User: The target is the thiamine biosynthesis protein ThiS from Polyangiaceae: MVVIELYGVARLRAGHDHVEVEASSLGEAIQALGARCPALSPHVVEGPRLSPSYLVAVNGRHLTADPDTPLAEGDVVVLLSADAGG

The starting nanobody, numbered sequentially along its chain, is: QVQLQESGGGLVQAGGSLRLTCALSERNSNIVMLGWFRQPPGKEREFVASLIVKIGVAHYTDSVKGRFTISRDNAENTLYLQMNSLKTEDTAVYYCAALELRPGIESAEYDYWGQGTQVTVSS

Predicted starting complex, target first:
């Protein structure tokens, strides 16, 4: 299981602080998130891809929007808007 | 470009506390995450804690949860690591790091690093 943590607009639209999904890549996790939380489409997610204004922090280690990013069991993925840095 | 300088390391007995400080030389609104890493003797550098700057969310490696707290003083442009209930396995060189997300870049790693400060926990 990968944990996806939601904040701001994404949290409000999804109605959840976090979602647990089975995934081995970011693209799989994002697709599962969209299936679980349809209100996130298309503004936050669309299929296996994040909307251009979003990216994730993986385990506090790096930022990425690349759907091919590998994920492992127990990974924590924080969904961030690009405005979160500003 | 931002410079990072750690301080506050030293020798402490197990069960004790230390507070590490990391001074950042400039403000940079593109810095999205701040973090602490450590390198134990003879081991690879490992993640300790991070803080997502704008939303104030912290993440910790499992071995330090409940004992360490990452925090930031925005007015002084300073990152802290409060380390309580220290154990001998916490002995390491501790580094602060900053992650900048530049315009047009869709991914980023921590790429600004301090020189490190030694923490030694004796039994």

Model: All structures and outcomes discussed here are computed predictions, not measurements.

User: In the binder's CDR1, Val32 touches target Leu63, and Met33 touches target Ala57, Gly60, His62 and Leu63. Does Val32→Tyr with Met33→Thr make it stick better?

Model: No, predicted binding is far worse, and the starting design remains the reference. No reliable bound arrangement emerges. Tyrosine may crowd the site, or threonine may be too short to replace methionine, but the edits cannot be judged separately.

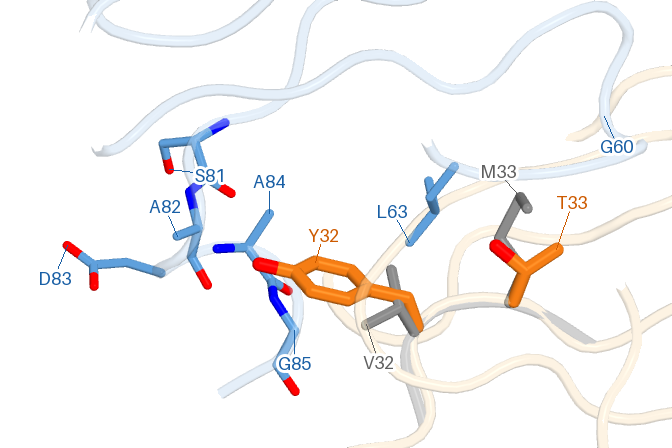
Val32→Tyr and Met33→Thr are overlaid on the earlier pose near target Gly60 and Leu63, with old side chains gray, new ones orange and target residues blue. The close-ups each come from a single predicted structure, whose polar contacts are dashed; the text counts only contacts that most of the models share.

User: Lys54 in CDR2 rests against target Ala84. Summarise the consequence of Lys54→His.

Model: Predicted binding is essentially unaltered, so lysine stays. Histidine only grazes target Leu80, suggesting that the Ala84 contact contributes little.

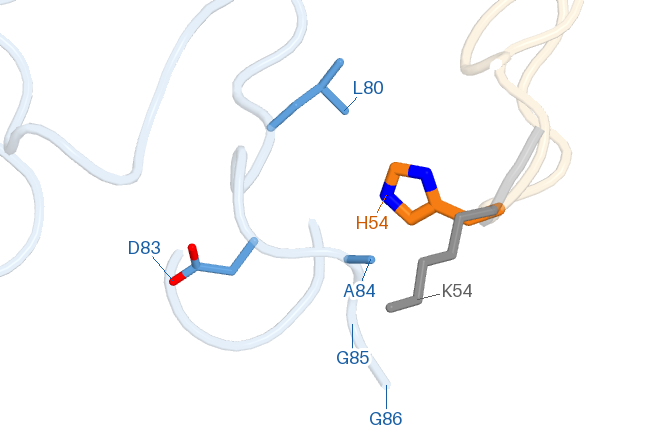
Lys54→His is shown with target Leu80 and Ala84.

User: Does Lys54→Pro, at that same position beside target Ala84, strengthen or weaken binding?

Model: Neither; predicted binding stays about the same, and the reference stands. Proline makes no lasting contact. Binder His59 gains contacts while Met33, Ser50 and Leu99 lose some, so the lysine again looks dispensable.

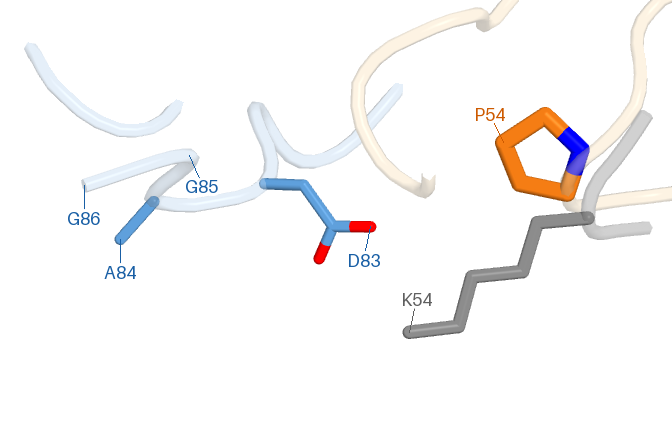
Lys54→Pro is shown near target Asp83 through Gly86.

User: Tyr110 in CDR3 lies against target Arg61 and hydrogen-bonds to the target's Gly60 backbone. What is the net effect of Tyr110→Phe?

Model: A net gain in predicted binding, and this variant becomes the reference. The ring still meets Arg61, without the hydrogen bond. Binder Met33 trades target His62 and Leu63 for Arg61, binder His59 reaches target Asn59 and Gly60, and binder Ser50 packs less against Gly60. Perhaps the hydroxyl's bond does not repay the cost of shedding water.

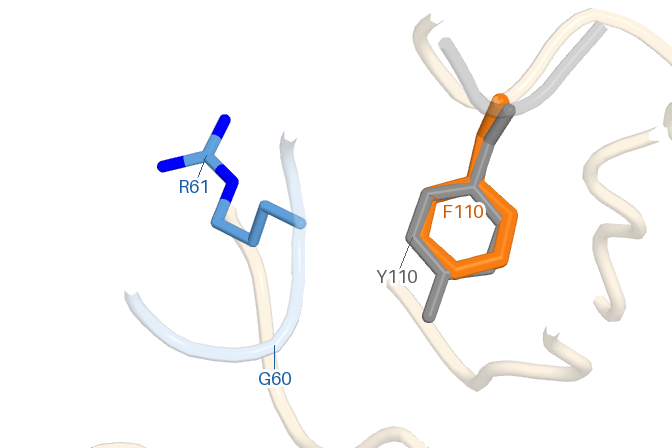
Tyr110→Phe is shown with target Gly60 and Arg61.

User: In this reference, Ser50 of CDR2 hydrogen-bonds to the backbone of target Gly60. How would you describe the impact of Ser50→Gln?

Model: Strongly negative in the prediction, so serine stays. The binder can no longer be placed with confidence. Glutamine is probably too long for a spot so near the target backbone.

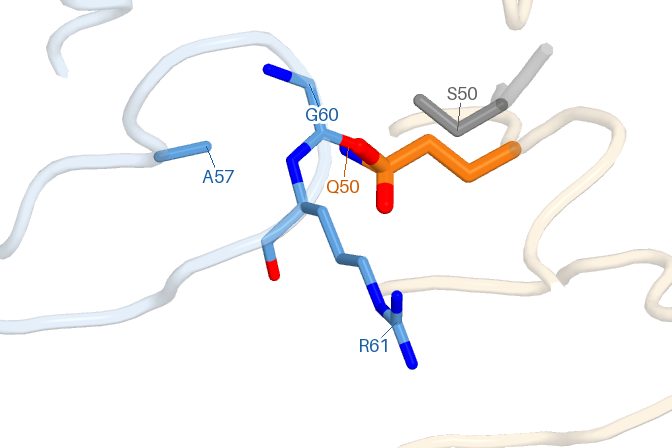
Ser50→Gln is shown with target Ala57, Gly60 and Arg61.

User: In CDR2, Ile52 contacts target Val78 and Leu80, and Ile55 contacts target Tyr7. Does Ile52→Phe with Ile55→Asn improve binding?

Model: No, modelled binding is far worse, and neither edit is kept. Phe52 retains only Leu80, while Asn55 leaves Tyr7 and just brushes Leu80. Among other shifts, binder Leu101 loses target Leu55. This hydrophobic patch may suit aliphatic side chains better than a bulky ring or polar amide, though either edit could be responsible.

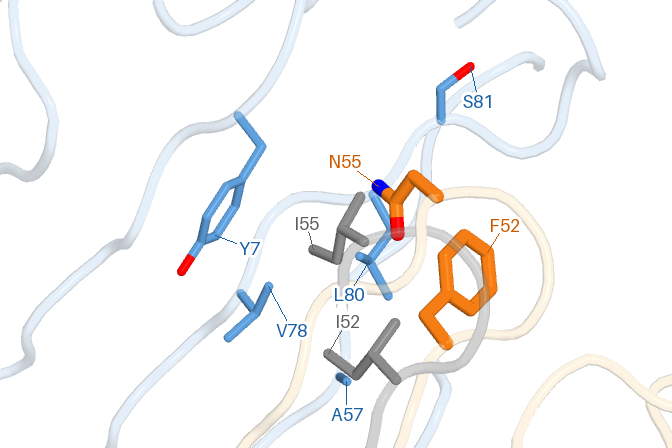
Ile52→Phe and Ile55→Asn are shown with target Tyr7, Val78 and Leu80.

User: In CDR3, Ser107 hydrogen-bonds to target His62, and Glu109 skims target Arg61 and His62. Summarise the consequence of Ser107→Thr with Glu109→Tyr.

Model: Enhanced binding is predicted, and both edits enter the reference. Thr107 nestles against target Thr64 and hydrogen-bonds to it, while Tyr109 lies on His62. Binder Met33 and Leu99 also gain His62, and target Leu63 gains binder Met33 but loses Leu101. Fuller coverage of this strand may explain the gain, which cannot be assigned to either edit alone.

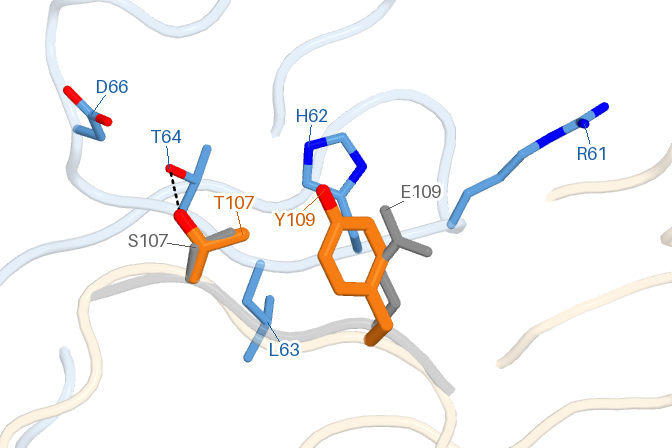
Ser107→Thr and Glu109→Tyr are shown with target Arg61, His62 and Thr64.

User: Asn30 in CDR1 has no consistent target contact. Does Asn30→Arg strengthen or weaken binding?

Model: Neither; computed binding is about level, and asparagine stays. Arginine also finds no stable partner, which probably explains the result, although binder Lys54 picks up target Gly85.

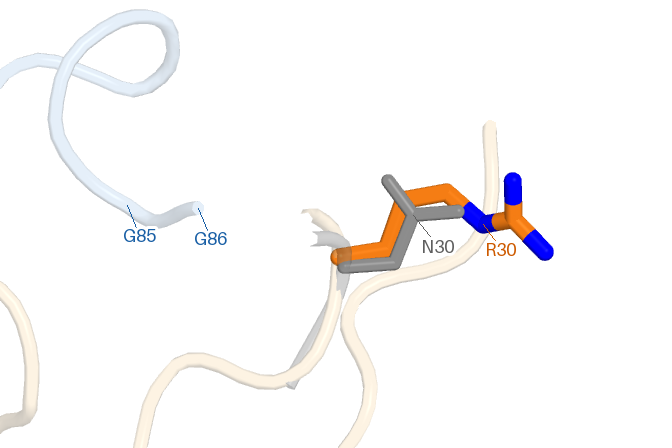
Asn30→Arg is shown with target Gly85 and Gly86.

User: Its neighbour Ser29 lightly touches target Gly85 and Gly86. What is the net effect of Ser29→Asp?

Model: No net effect is predicted, so the reference is unchanged. Aspartate holds no persistent contact, and those glancing touches at the target's tail seem unimportant.

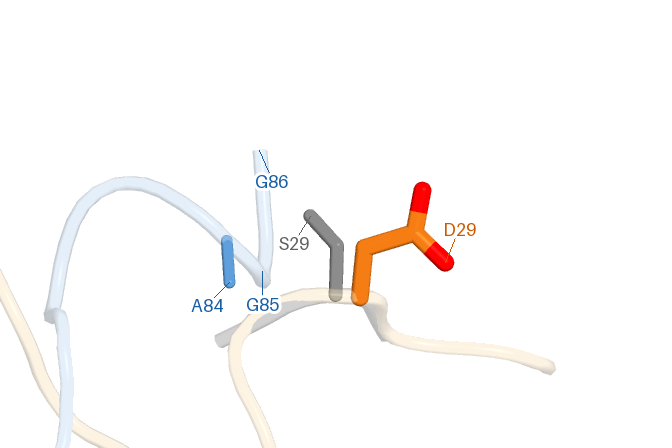
Ser29→Asp is shown near target Ala84, Gly85 and Gly86.

User: Binder Phe110 leans on target Arg61. How would you describe the impact of Phe110→Asp?

Model: It is expected to be severely negative, so phenylalanine stays. No dependable complex is predicted. Although aspartate could in principle pair with arginine, this position appears to need a ring's broad surface more than an opposite charge.

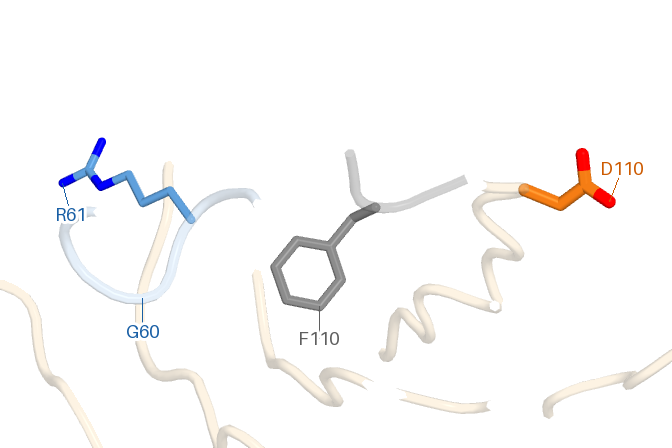
Phe110→Asp is overlaid on the earlier pose beside target Gly60 and Arg61.

User: Binder Lys54 touches target Ala84, and binder Tyr109 covers target His62. Does Lys54→Tyr with Tyr109→Ser make the binder stick better?

Model: No, predicted binding is worse, and both edits are dropped. Tyr54 keeps Ala84, but Ser109 scarcely reaches His62. Binder Thr107 loses its hydrogen bond to target Thr64, and binder Glu106 its packing against target Asp66. Since position 54 tolerates other edits, losing the ring at 109 is the likelier cause, though it is not isolated.

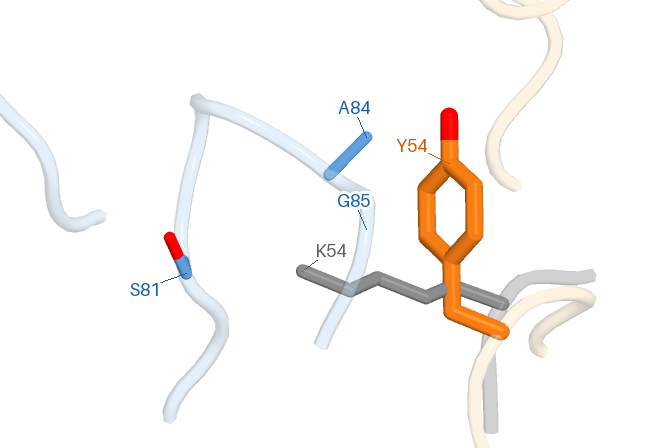
Lys54→Tyr is shown with target Ser81, Ala84 and Gly85.

User: Binder Ile55 now sits against target Tyr7 and Leu80. Summarise the consequence of Ile55→Leu.

Model: Modelled binding is effectively unaltered, and isoleucine stays. Leucine meets the same residues, so hydrophobic character seems to matter more here than branching.

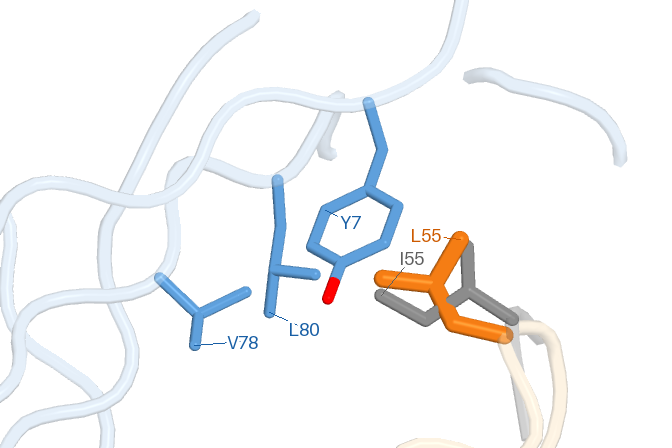
Ile55→Leu is shown with target Tyr7, Val78 and Leu80.

User: Glu106 in CDR3 shares a backbone hydrogen bond with target Ala65 and touches both it and the similarly charged Asp66. Does Glu106→Met strengthen or weaken binding?

Model: Neither; the prediction hardly moves, and glutamate stays. Methionine keeps those contacts and removes the like-charge pairing. The repulsion is probably minor, and the backbone bond is available to either residue.

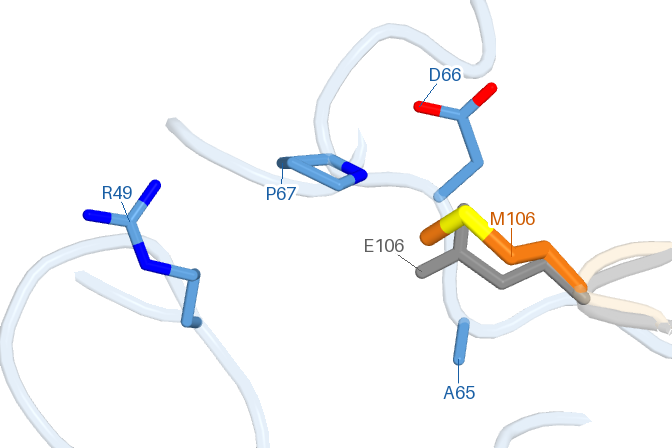
Glu106→Met is shown with target Ala65, Asp66 and Pro67.

User: Binder Tyr109 rests on target His62. What is the net effect of Tyr109→Phe?

Model: No net effect on predicted binding, so tyrosine stays. Phenylalanine also covers His62, suggesting that the ring matters and the hydroxyl is optional.

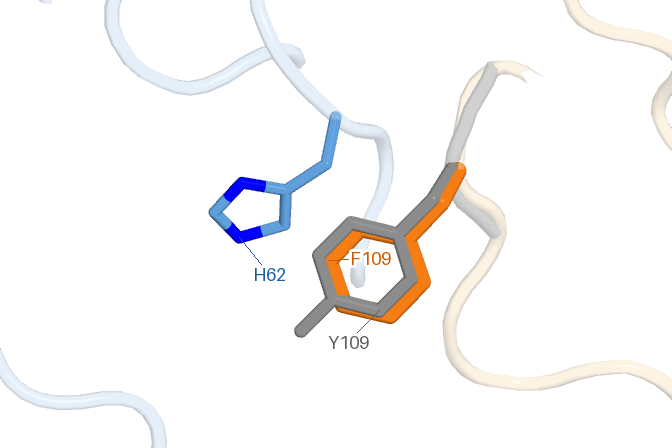
Tyr109→Phe is shown with target His62.

User: Val57 in CDR2 contacts target Tyr7. How would you describe the impact of Val57→Arg?

Model: Positive, according to the prediction, and the variant becomes the reference. Arg57 exchanges the Tyr7 contact for a salt bridge with target Glu5. Its length and positive charge probably let it use an acidic partner that valine cannot.

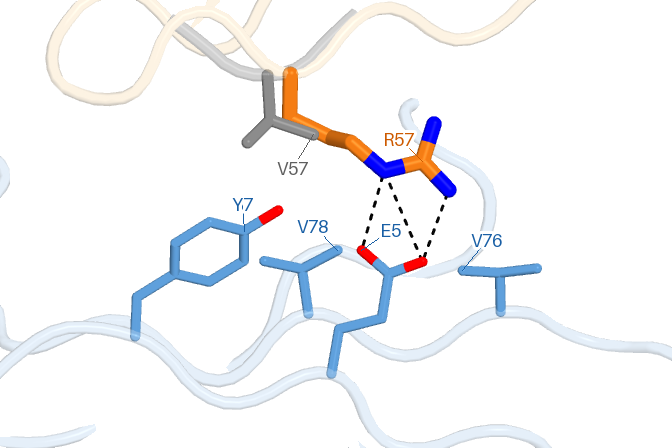
Val57→Arg is shown with target Glu5 and Tyr7.

User: Leu101 in CDR3 presses against target Leu55. Does Leu101→Ile improve binding?

Model: No, predicted binding stays roughly where it is, and leucine is retained. Isoleucine only grazes target Leu55 and Leu63, and binder Met33 loses target Ala57. The contacts do not explain why this looser fit costs so little.

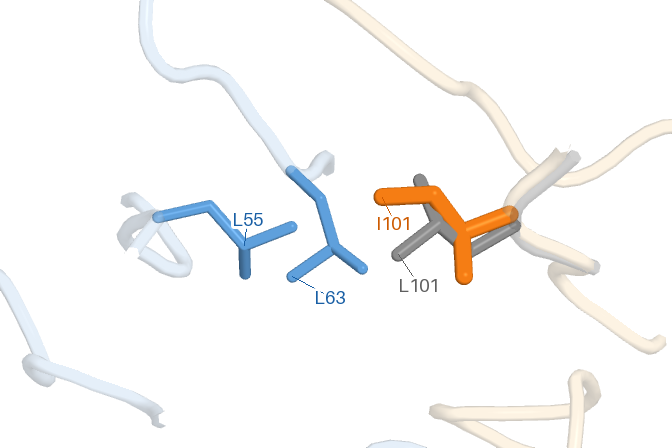
Leu101→Ile is shown with target Leu55 and Leu63.

User: Which design is best overall?

Model: The one carrying Val57→Arg, Ser107→Thr, Glu109→Tyr and Tyr110→Phe. It is predicted to bind far better than the start, with a confidently modelled interface: QVQLQESGGGLVQAGGSLRLTCALSERNSNIVMLGWFRQPPGKEREFVASLIVKIGRAHYTDSVKGRFTISRDNAENTLYLQMNSLKTEDTAVYYCAALELRPGIETAYFDYWGQGTQVTVSS

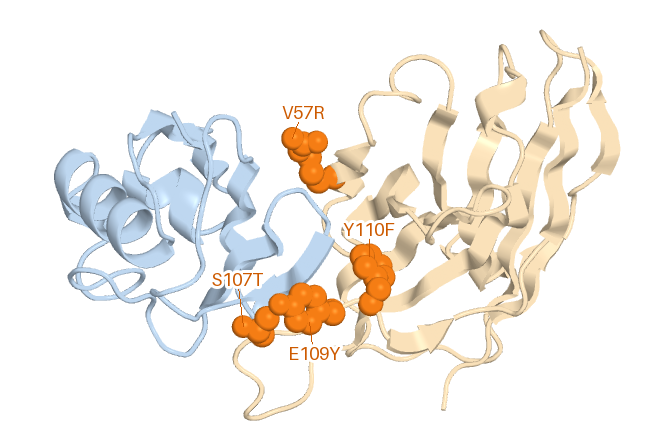
The final complex shows the target in pale blue and the binder in pale orange, with side chains that differ from the start as orange spheres.

User: What does this target want from a binder?

Model: The predictions favor close coverage of target Gly60 through Ala65. In CDR3, that means phenylalanine at 110 against target Arg61, an aromatic ring at 109 against target His62 and, alongside it, threonine at 107 bonding to target Thr64. Binder residues 106 and 108 add backbone hydrogen bonds, while Val32, Met33 and Leu99 supply hydrophobic packing.

In CDR2, they favor a small serine at 50 beside target Gly60, aliphatic side chains at 52 and 55 over target Val78, Leu80 and Tyr7, and arginine at 57 opposite target Glu5. The single edits at binder positions 29, 30, 54, 101 and 106 make little predicted difference.

The predictions argue against glutamine at binder position 50 and aspartate at 110. They also disfavor Tyr32 with Thr33, Phe52 with Asn55, and Tyr54 with Ser109, though those warnings apply to the edits as pairs.